Tuning a minibinder against a bacterial NifU-related protein

The target was a bacterial NifU-related protein, possibly a single domain of it. Its site combined a partly hydrophobic helix near the N-terminus with an acidic stretch further along the chain. All structures and binding outcomes here were computed, not measured.

Target sequence: MSLSDSLYKEVILDHYQNPRFRGKLESADLYEHGINPLCGDELELTINLDGNRITEIRVTGKGCSISQASGSMMAESIYGKTIAEAKDIILRFKNMILEDQDPKFDEGLEDLESMESVKKIPARIKCAVLPWNTLERAFLQLPR

Starting binder, 74 residues: QERASARDPKYRRWFILLARFLYRVFLRENPGADLADFARRFRANREEYAALFRPEDAPALDELMERVLEILAR

Here is the predicted structure of the unmutated complex.
């Protein structure tokens, strides 16, 4: 295992063992539910907005360590961002995983690169993208 | 095996990730510690980090290490 792979694994494990923004908002502007039908992973996503800015987010669910770590990373990455900024992060993350592109994440988003290692495990790719697909669907509920 | 370039943006992002992770662990293991405490240990380990990069990139590594401490201070 290369030094890079070891670090990425430890970052993923940290998000799984110490999830950020875990929970469910009692009142939310956006609610969405994600399911991976192949393995039964699920998550719930609740978001509050102020205008176009994400002011609160909570992610809860059950499933494999990859889907839970990815949800934690996603929530941390988009907290405080605008919808447009969050959509750009979704695109870069999915292109990294699905299209093998250098995501060039901004400072503070480096944890997301750890999920690059999931590309080596095709069965886990759907686990990694599940939170991001759920977020994308949540945004489709917004006007325009 | 060829060493990484401390000027390459991908290796620089990897090193920032490493430092963020090390700082996160340091704070968990040392309640009450702060960035100044971590910075002392981080700088003391410079030669360990230098072994990961090309020797001709030593000034770039020094700059990167200080940039990391600026990032962690935010």
């Amino acid at each position: 295992m290369s030094l890079s792979d070891s670090l990425y694994k430890e970052v993923i494990l940290d998000h799984y063992q110490n999830p950020r923004f875990r929970g469910k908002l009692e009142s939310a502007d956006l609610y969405e539910h994600g399911i991976n039908p192949l393995c039964g992973d699920e998550l719930e996503l609740t978001i509050n907005l102020d205008g176009n800015r994400i002011t609160e987010i909570r992610v809860t669910g059950k499933g494999c360590s990859i889907s839970q770590a990815s949800g934690s990373m996603m929530a941390e990455s988009i907290y405080g961002k605008t919808i447009a900024e969050a959509k750009d992060i979704i695109l870069r993350f999915k292109n990294m995983i699905l299209e093998d592109q250098d995501p060039k994440f901004d400072e503070g988003l480096e944890d997301l690169e750890s999920m690059e290692s999931v590309k080596k495990i095709p069965a886990r790719i759907k686990c990694a993208v599940l939170p991001w697909n759920t977020l994308e669907r949540a945004f489709l509920q917004l006007p325009r | 095996q060829e060493r990484a370039s401390a000027r390459d943006p991908k290796y620089r992002r990897w090193f920032i990730l490493l430092a963020r992770f090390l700082y996160r662990v340091f704070l968990r293991e040392n309640p009450g510690a702060d960035l100044a405490d971590f910075a002392r240990r981080f700088r003391a380990n410079r030669e360990e980090y230098a072994a990961l990069f090309r020797p001709e990139d030593a000034p770039a590594l020094d700059e990167l290490m200080e940039r990391v401490l600026e990032i962690l201070a935010r």

The binder's second helix made most of the contacts, with W14, L17, L18 and F21 gathered around target L7, and K10, R13, R20, R24 and R28 forming salt bridges. Each trial modified the current lead, initially this design.

Trial 1, R24K+L52F+R67N, came out behind in the prediction. Binder K24 kept the salt bridge to target D111 but lost the one to D14, while binder N67 gave up the bridge to target E107. Binder F52 touched target L3, as leucine had. The lost charge pairs were a plausible cause, though no replacement was isolated.

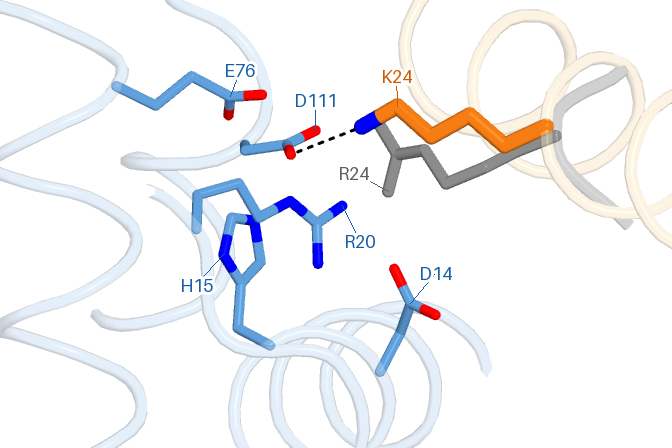
R24K near target D14, R20 and D111, with the old side chain gray, the new one orange and target residues blue. Here and below, any dashes link polar atoms that lie close in one sampled model; the description keeps to bonds found in a majority of the models.

In trial 2, K10F+R24K+R28H made the modelled interaction much weaker. The variant could not be placed reliably. The original residues had paired with target E116, D14 and D111, so removing two positive charges probably suited this acidic surface poorly.

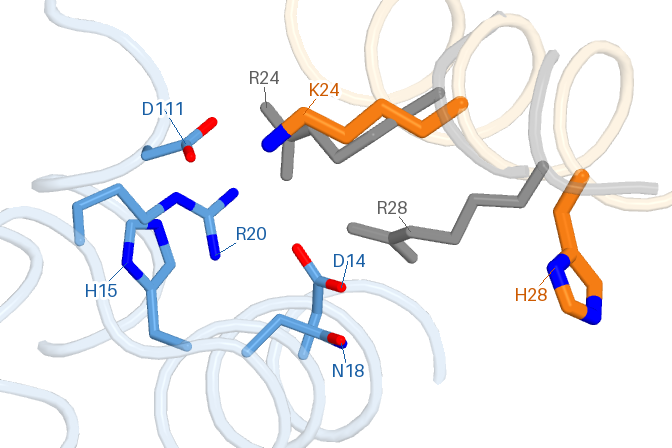
R24K+R28H laid onto the earlier design's pose, near target D14, N18 and D111.

Trial 3, R54L, left the prediction about level. Neither side chain at this binder loop position made lasting contact with the target, and the starting design remained the current lead.

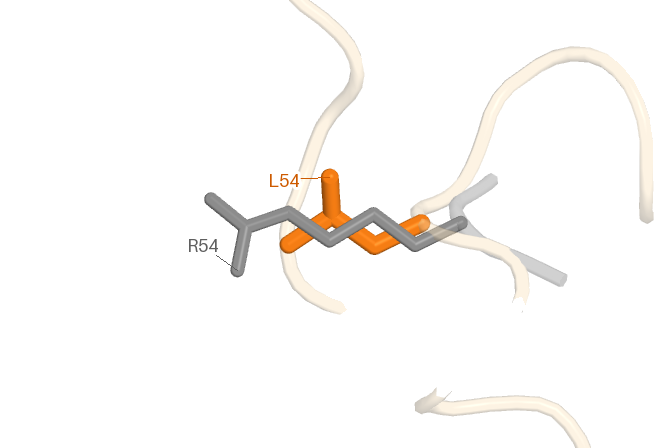
R54L, with no target residue close enough to draw.

With I16R in trial 4, the modelled interaction got stronger. Isoleucine had merely rested against target E110, whereas arginine formed a salt bridge with it, a likely better match for a carboxylate. The gain came despite binder R67 and I71 losing touch with target E107, and binder W14 losing its hydrogen bond to target S4. This became the current lead.

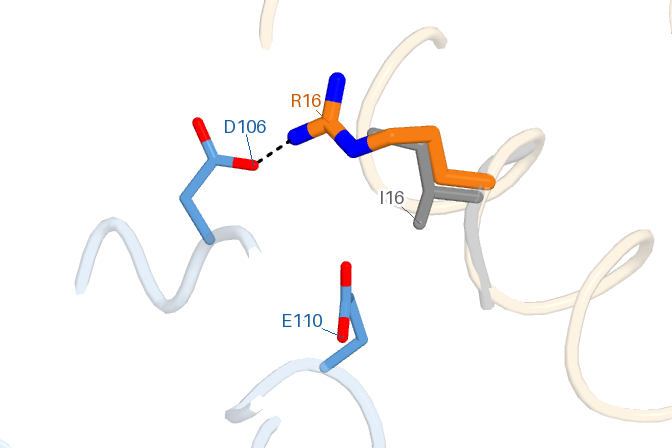
I16R beside target D106 and E110.

Trial 5, R16I+L52H+R54I, fell behind in the prediction. Restoring isoleucine removed the new bridge to target E110, probably the main cost given trial 4. Binder H52 sat against target L3, which leucine had only grazed, and the contacts with target E107 returned, but these did not compensate.

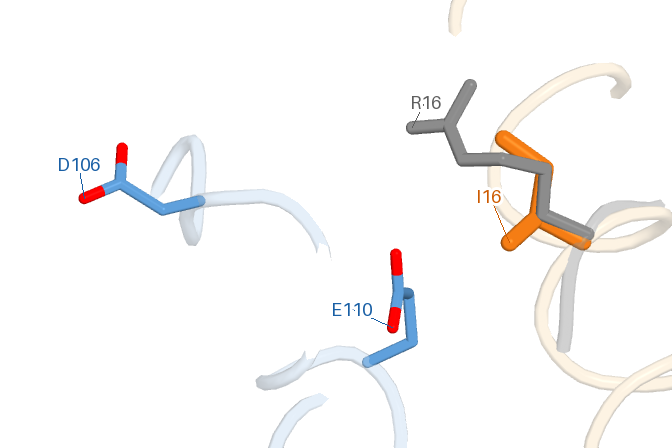
R16I beside target D106 and E110.

W14F, in trial 6, weakened the modelled interaction. Tryptophan had spanned target L3, S4, L7 and Y8, and the smaller phenylalanine no longer reached Y8. Binder K10 also lost its bridge to target E116. The broad indole ring seemed the better cover for this patch.

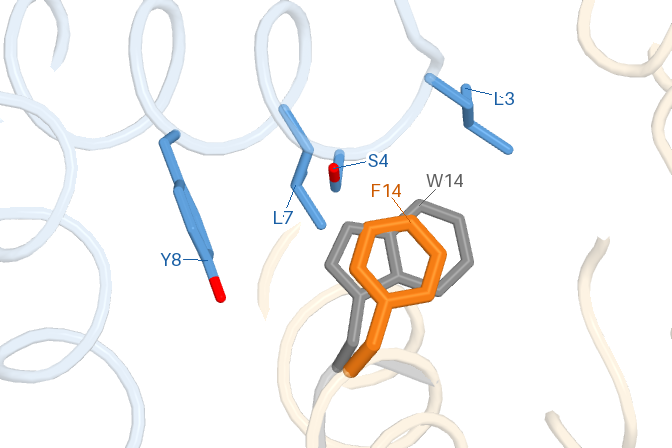
W14F among target L3, S4, L7 and Y8.

Trial 7, W14I+R16I+L17G, came out far behind in the prediction, without a dependable pose. It shrank the residue covering target L3 and L7, removed a charge facing target E110, and deleted the side chain lying against target Y8 and V11. Glycine may also have destabilized the helix.

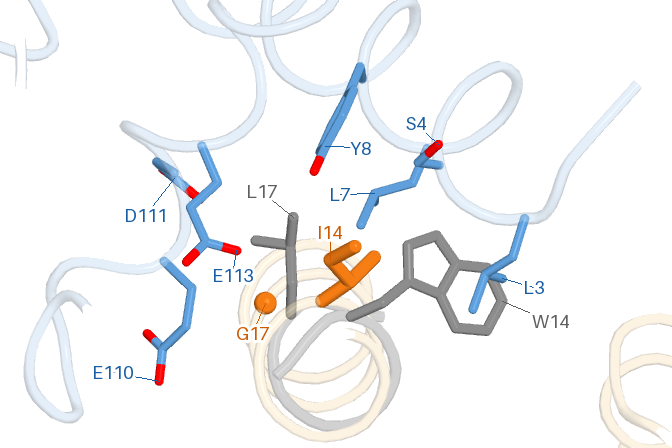
W14I+L17G near target L3, L7, Y8 and E110.

The modelled interaction got much weaker with K10H+F21Q+P55W in trial 8. Binder position 10 traded a salt bridge with target E116 for a hydrogen bond to target S4. Binder Q21 still met target L7 and V11 but lacked the ring's contacts with E10 and D14. Either loss could have mattered, while binder position 55 stayed out of the interface.

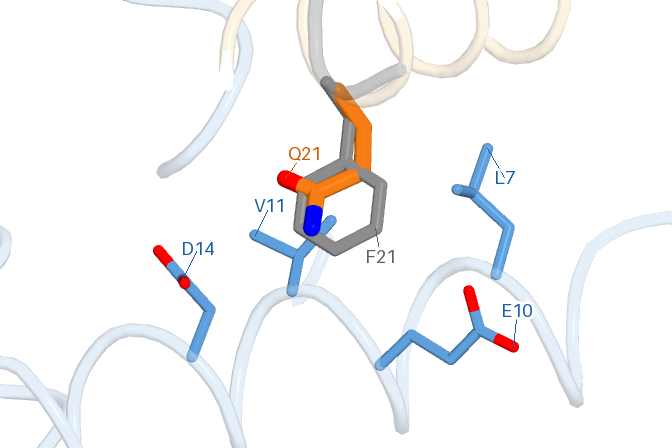
F21Q facing target L7, E10, V11 and D14.

Trial 9, L18F+R24V, trailed by a wide margin in the prediction, and its placement was uncertain. Valine could not reproduce arginine's bridges to target D14 and D111, and phenylalanine may have crowded target L7, where leucine had fitted. The two effects could not be separated.

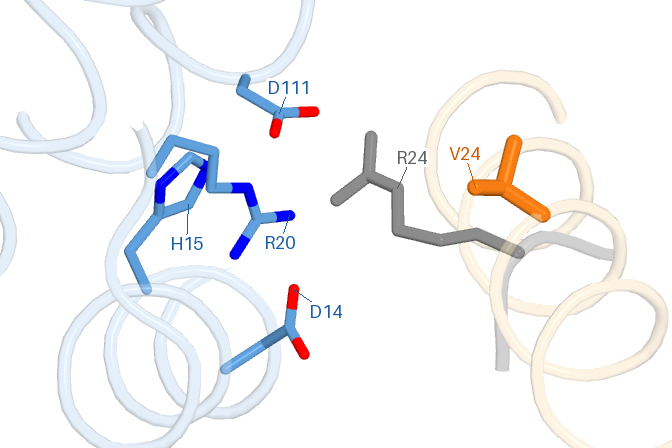
R24V laid onto the earlier design's pose, near target D14, R20 and D111.

In trial 10, F21H+R54P gave a weaker modelled interaction. Histidine retained contact with target L7, E10 and V11 and added a hydrogen bond to E10. However, target D14 lost both the ring contact and its bridge to binder R24. As with glutamine, a more polar side chain seemed a poor substitute for phenylalanine, though the loop proline may have contributed.

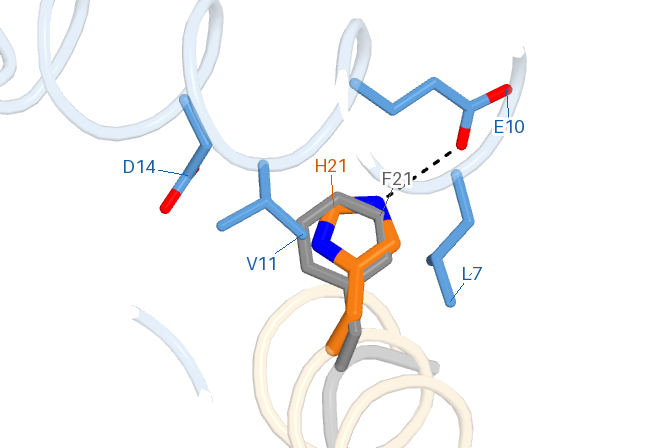
F21H facing target L7, E10, V11 and D14.

R13L+R16L put trial 11 far behind in the prediction, with no trustworthy arrangement of the complex. Binder R13 had bridged to target D102 and E113, and binder R16 to target E110. Leucine favors helices, so lost charge pairing was a likelier explanation than a damaged helix.

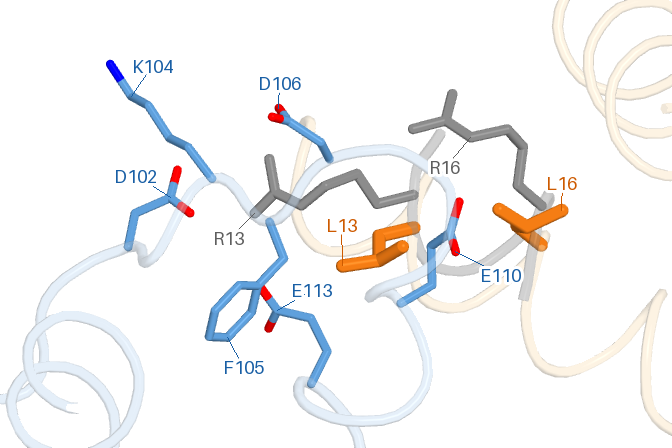
R13L+R16L near target D102, K104, E110 and E113.

Trial 12, R16Y+L17A, sharply weakened the modelled interaction and left the pose unresolved. Tyrosine lacked the charge to pair with target E110, and alanine was presumably too short to replace leucine against target L7, Y8 and V11.

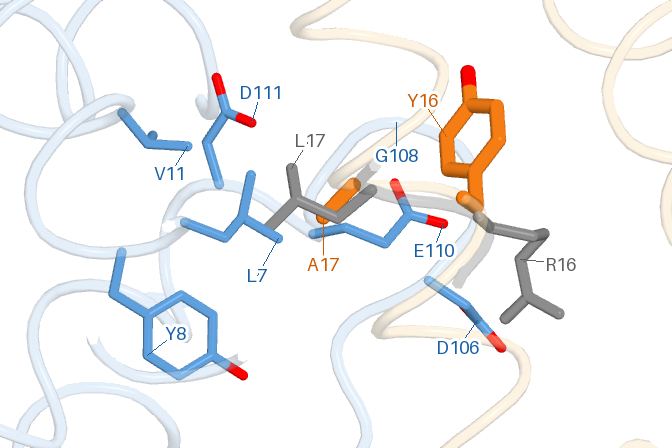
R16Y+L17A near target L7, Y8, V11 and E110.

Trial 13, L17A+R54N, also landed far behind in the prediction, again without a reliable pose. This time binder R16 was intact. Because binder position 54 had no stable contact and had tolerated leucine, the likely cause was the loss of binder L17's packing at the center of the site.

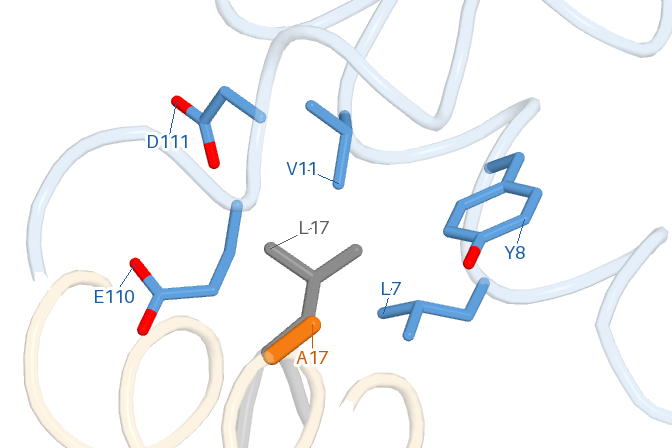
L17A among target L7, Y8, V11, E110 and D111.

With R13E+F21I+R24P in trial 14, the modelled interaction became far weaker, and no convincing pose emerged. Each replacement had a plausible cost. Glutamate brought negative charge toward target D102 and E113, isoleucine removed the ring over target V11, and proline gave up bridges to target D14 and D111 while risking a helix kink.

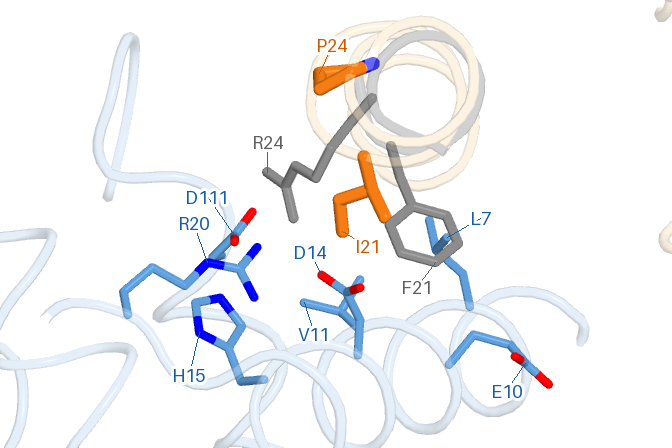
F21I+R24P laid onto the earlier design's pose, near target L7, V11, D14 and D111.

Trial 15, L17M+D57E, came out ahead in the prediction. Methionine kept leucine's contacts with target L7, Y8, V11 and E110, and reached E113 and S114 in place of D111. Binder W14 slipped off target Y8. Since binder position 57 made no lasting contact, methionine's longer, flexible chain was the likelier contributor, although it was not tested alone. Both replacements entered the current lead.

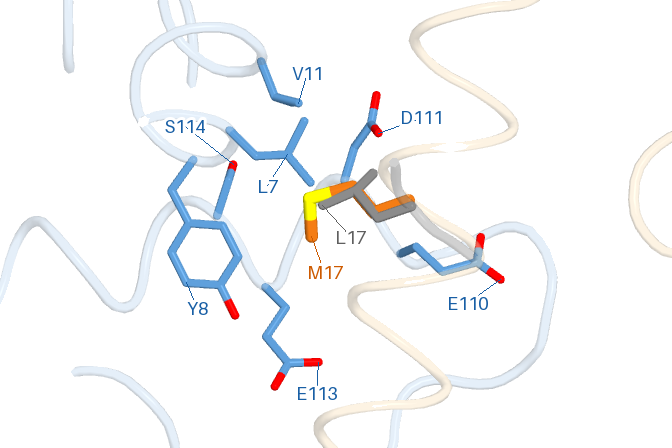
L17M among target L7, Y8, V11, E113 and S114.

In trial 16, F42L+A51R+L52F strengthened the modelled interaction. Where alanine had made no stable contact, binder R51 formed a salt bridge with target E10 and a backbone hydrogen bond with target S6. Binder F52 lay against target S6, L7 and E10, whereas leucine had touched L3. Binder W14 regained target Y8, and binder R54 met target M1. The third helix appeared to widen the interface, though an indirect role for binder L42 could not be excluded. All three replacements were carried forward.

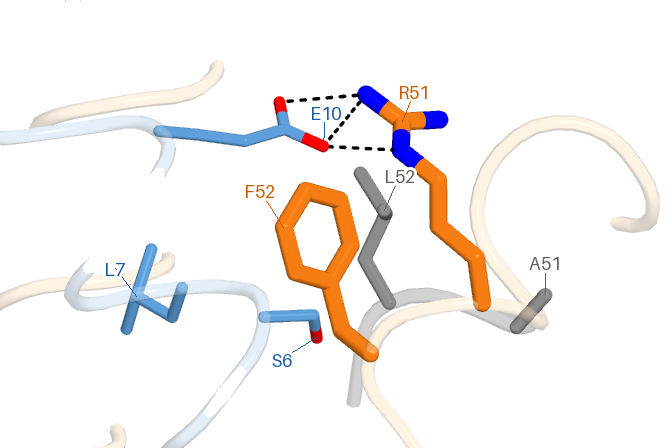
A51R+L52F near target S6, L7 and E10, with the old binder laid onto the new pose.

Trial 17, R54L+E70A, made little difference to the prediction and was not kept. Binder position 54 exchanged its contact with target M1 for a glancing one with L3, suggesting that the M1 contact mattered little. Binder position 70 had no regular partner either way.

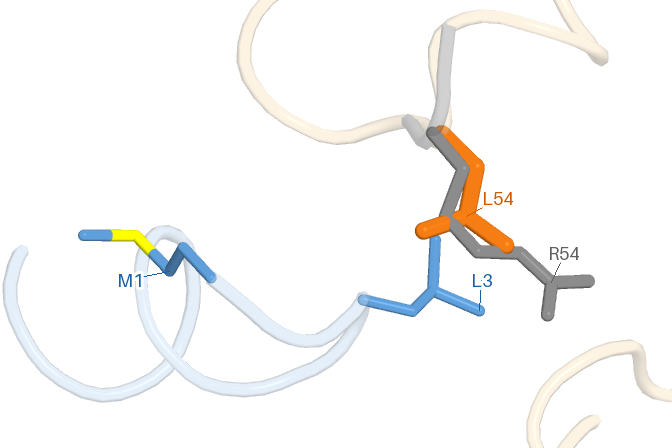
R54L near target M1 and L3.

E29R, in trial 18, left the modelled interaction essentially unchanged, and the current lead stood. Neither side chain engaged the target, which suggested that extra positive charge needed a nearby partner to help.

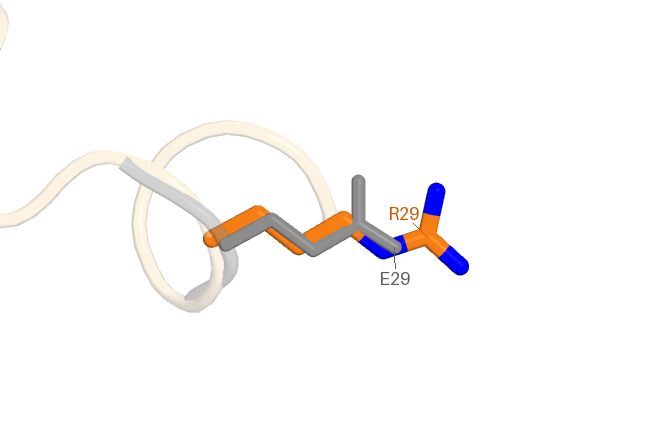
E29R, with no target residue close enough to draw.

The best design came from trial 16. It carried I16R+L17M+F42L+A51R+L52F+D57E and finished far ahead of the start in the prediction, with a confidently modelled interface.

Final sequence: QERASARDPKYRRWFRMLARFLYRVFLRENPGADLADFARRLRANREEYARFFRPEEAPALDELMERVLEILAR

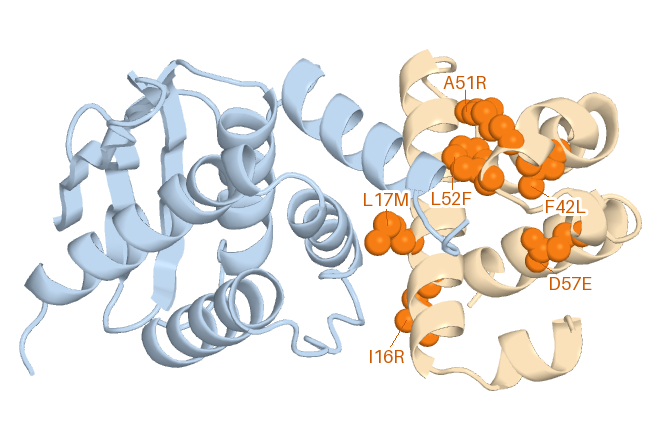
The final complex, with the target pale blue, the binder pale orange and side chains that differ from the start as orange spheres.

The predictions favored a binder helix with a bulky hydrophobic center: tryptophan at 14, a long side chain such as methionine at 17, leucine at 18 and phenylalanine at 21, together covering target L3, L7, Y8 and V11. Around it they favored well-placed positive charges, with binder K10, R13, R16 and R20 facing the target's acidic stretch from D102 to E116, and binder R24 and R28 facing target D14. Binder R51 and F52, introduced together, extended the interface around target S6 and E10.

The changes to avoid, mostly inferred from combined replacements, were shrinking binder positions 14 or 17, making 21 polar, removing or reversing the bridging charges, and putting glycine or proline into the main contact helix.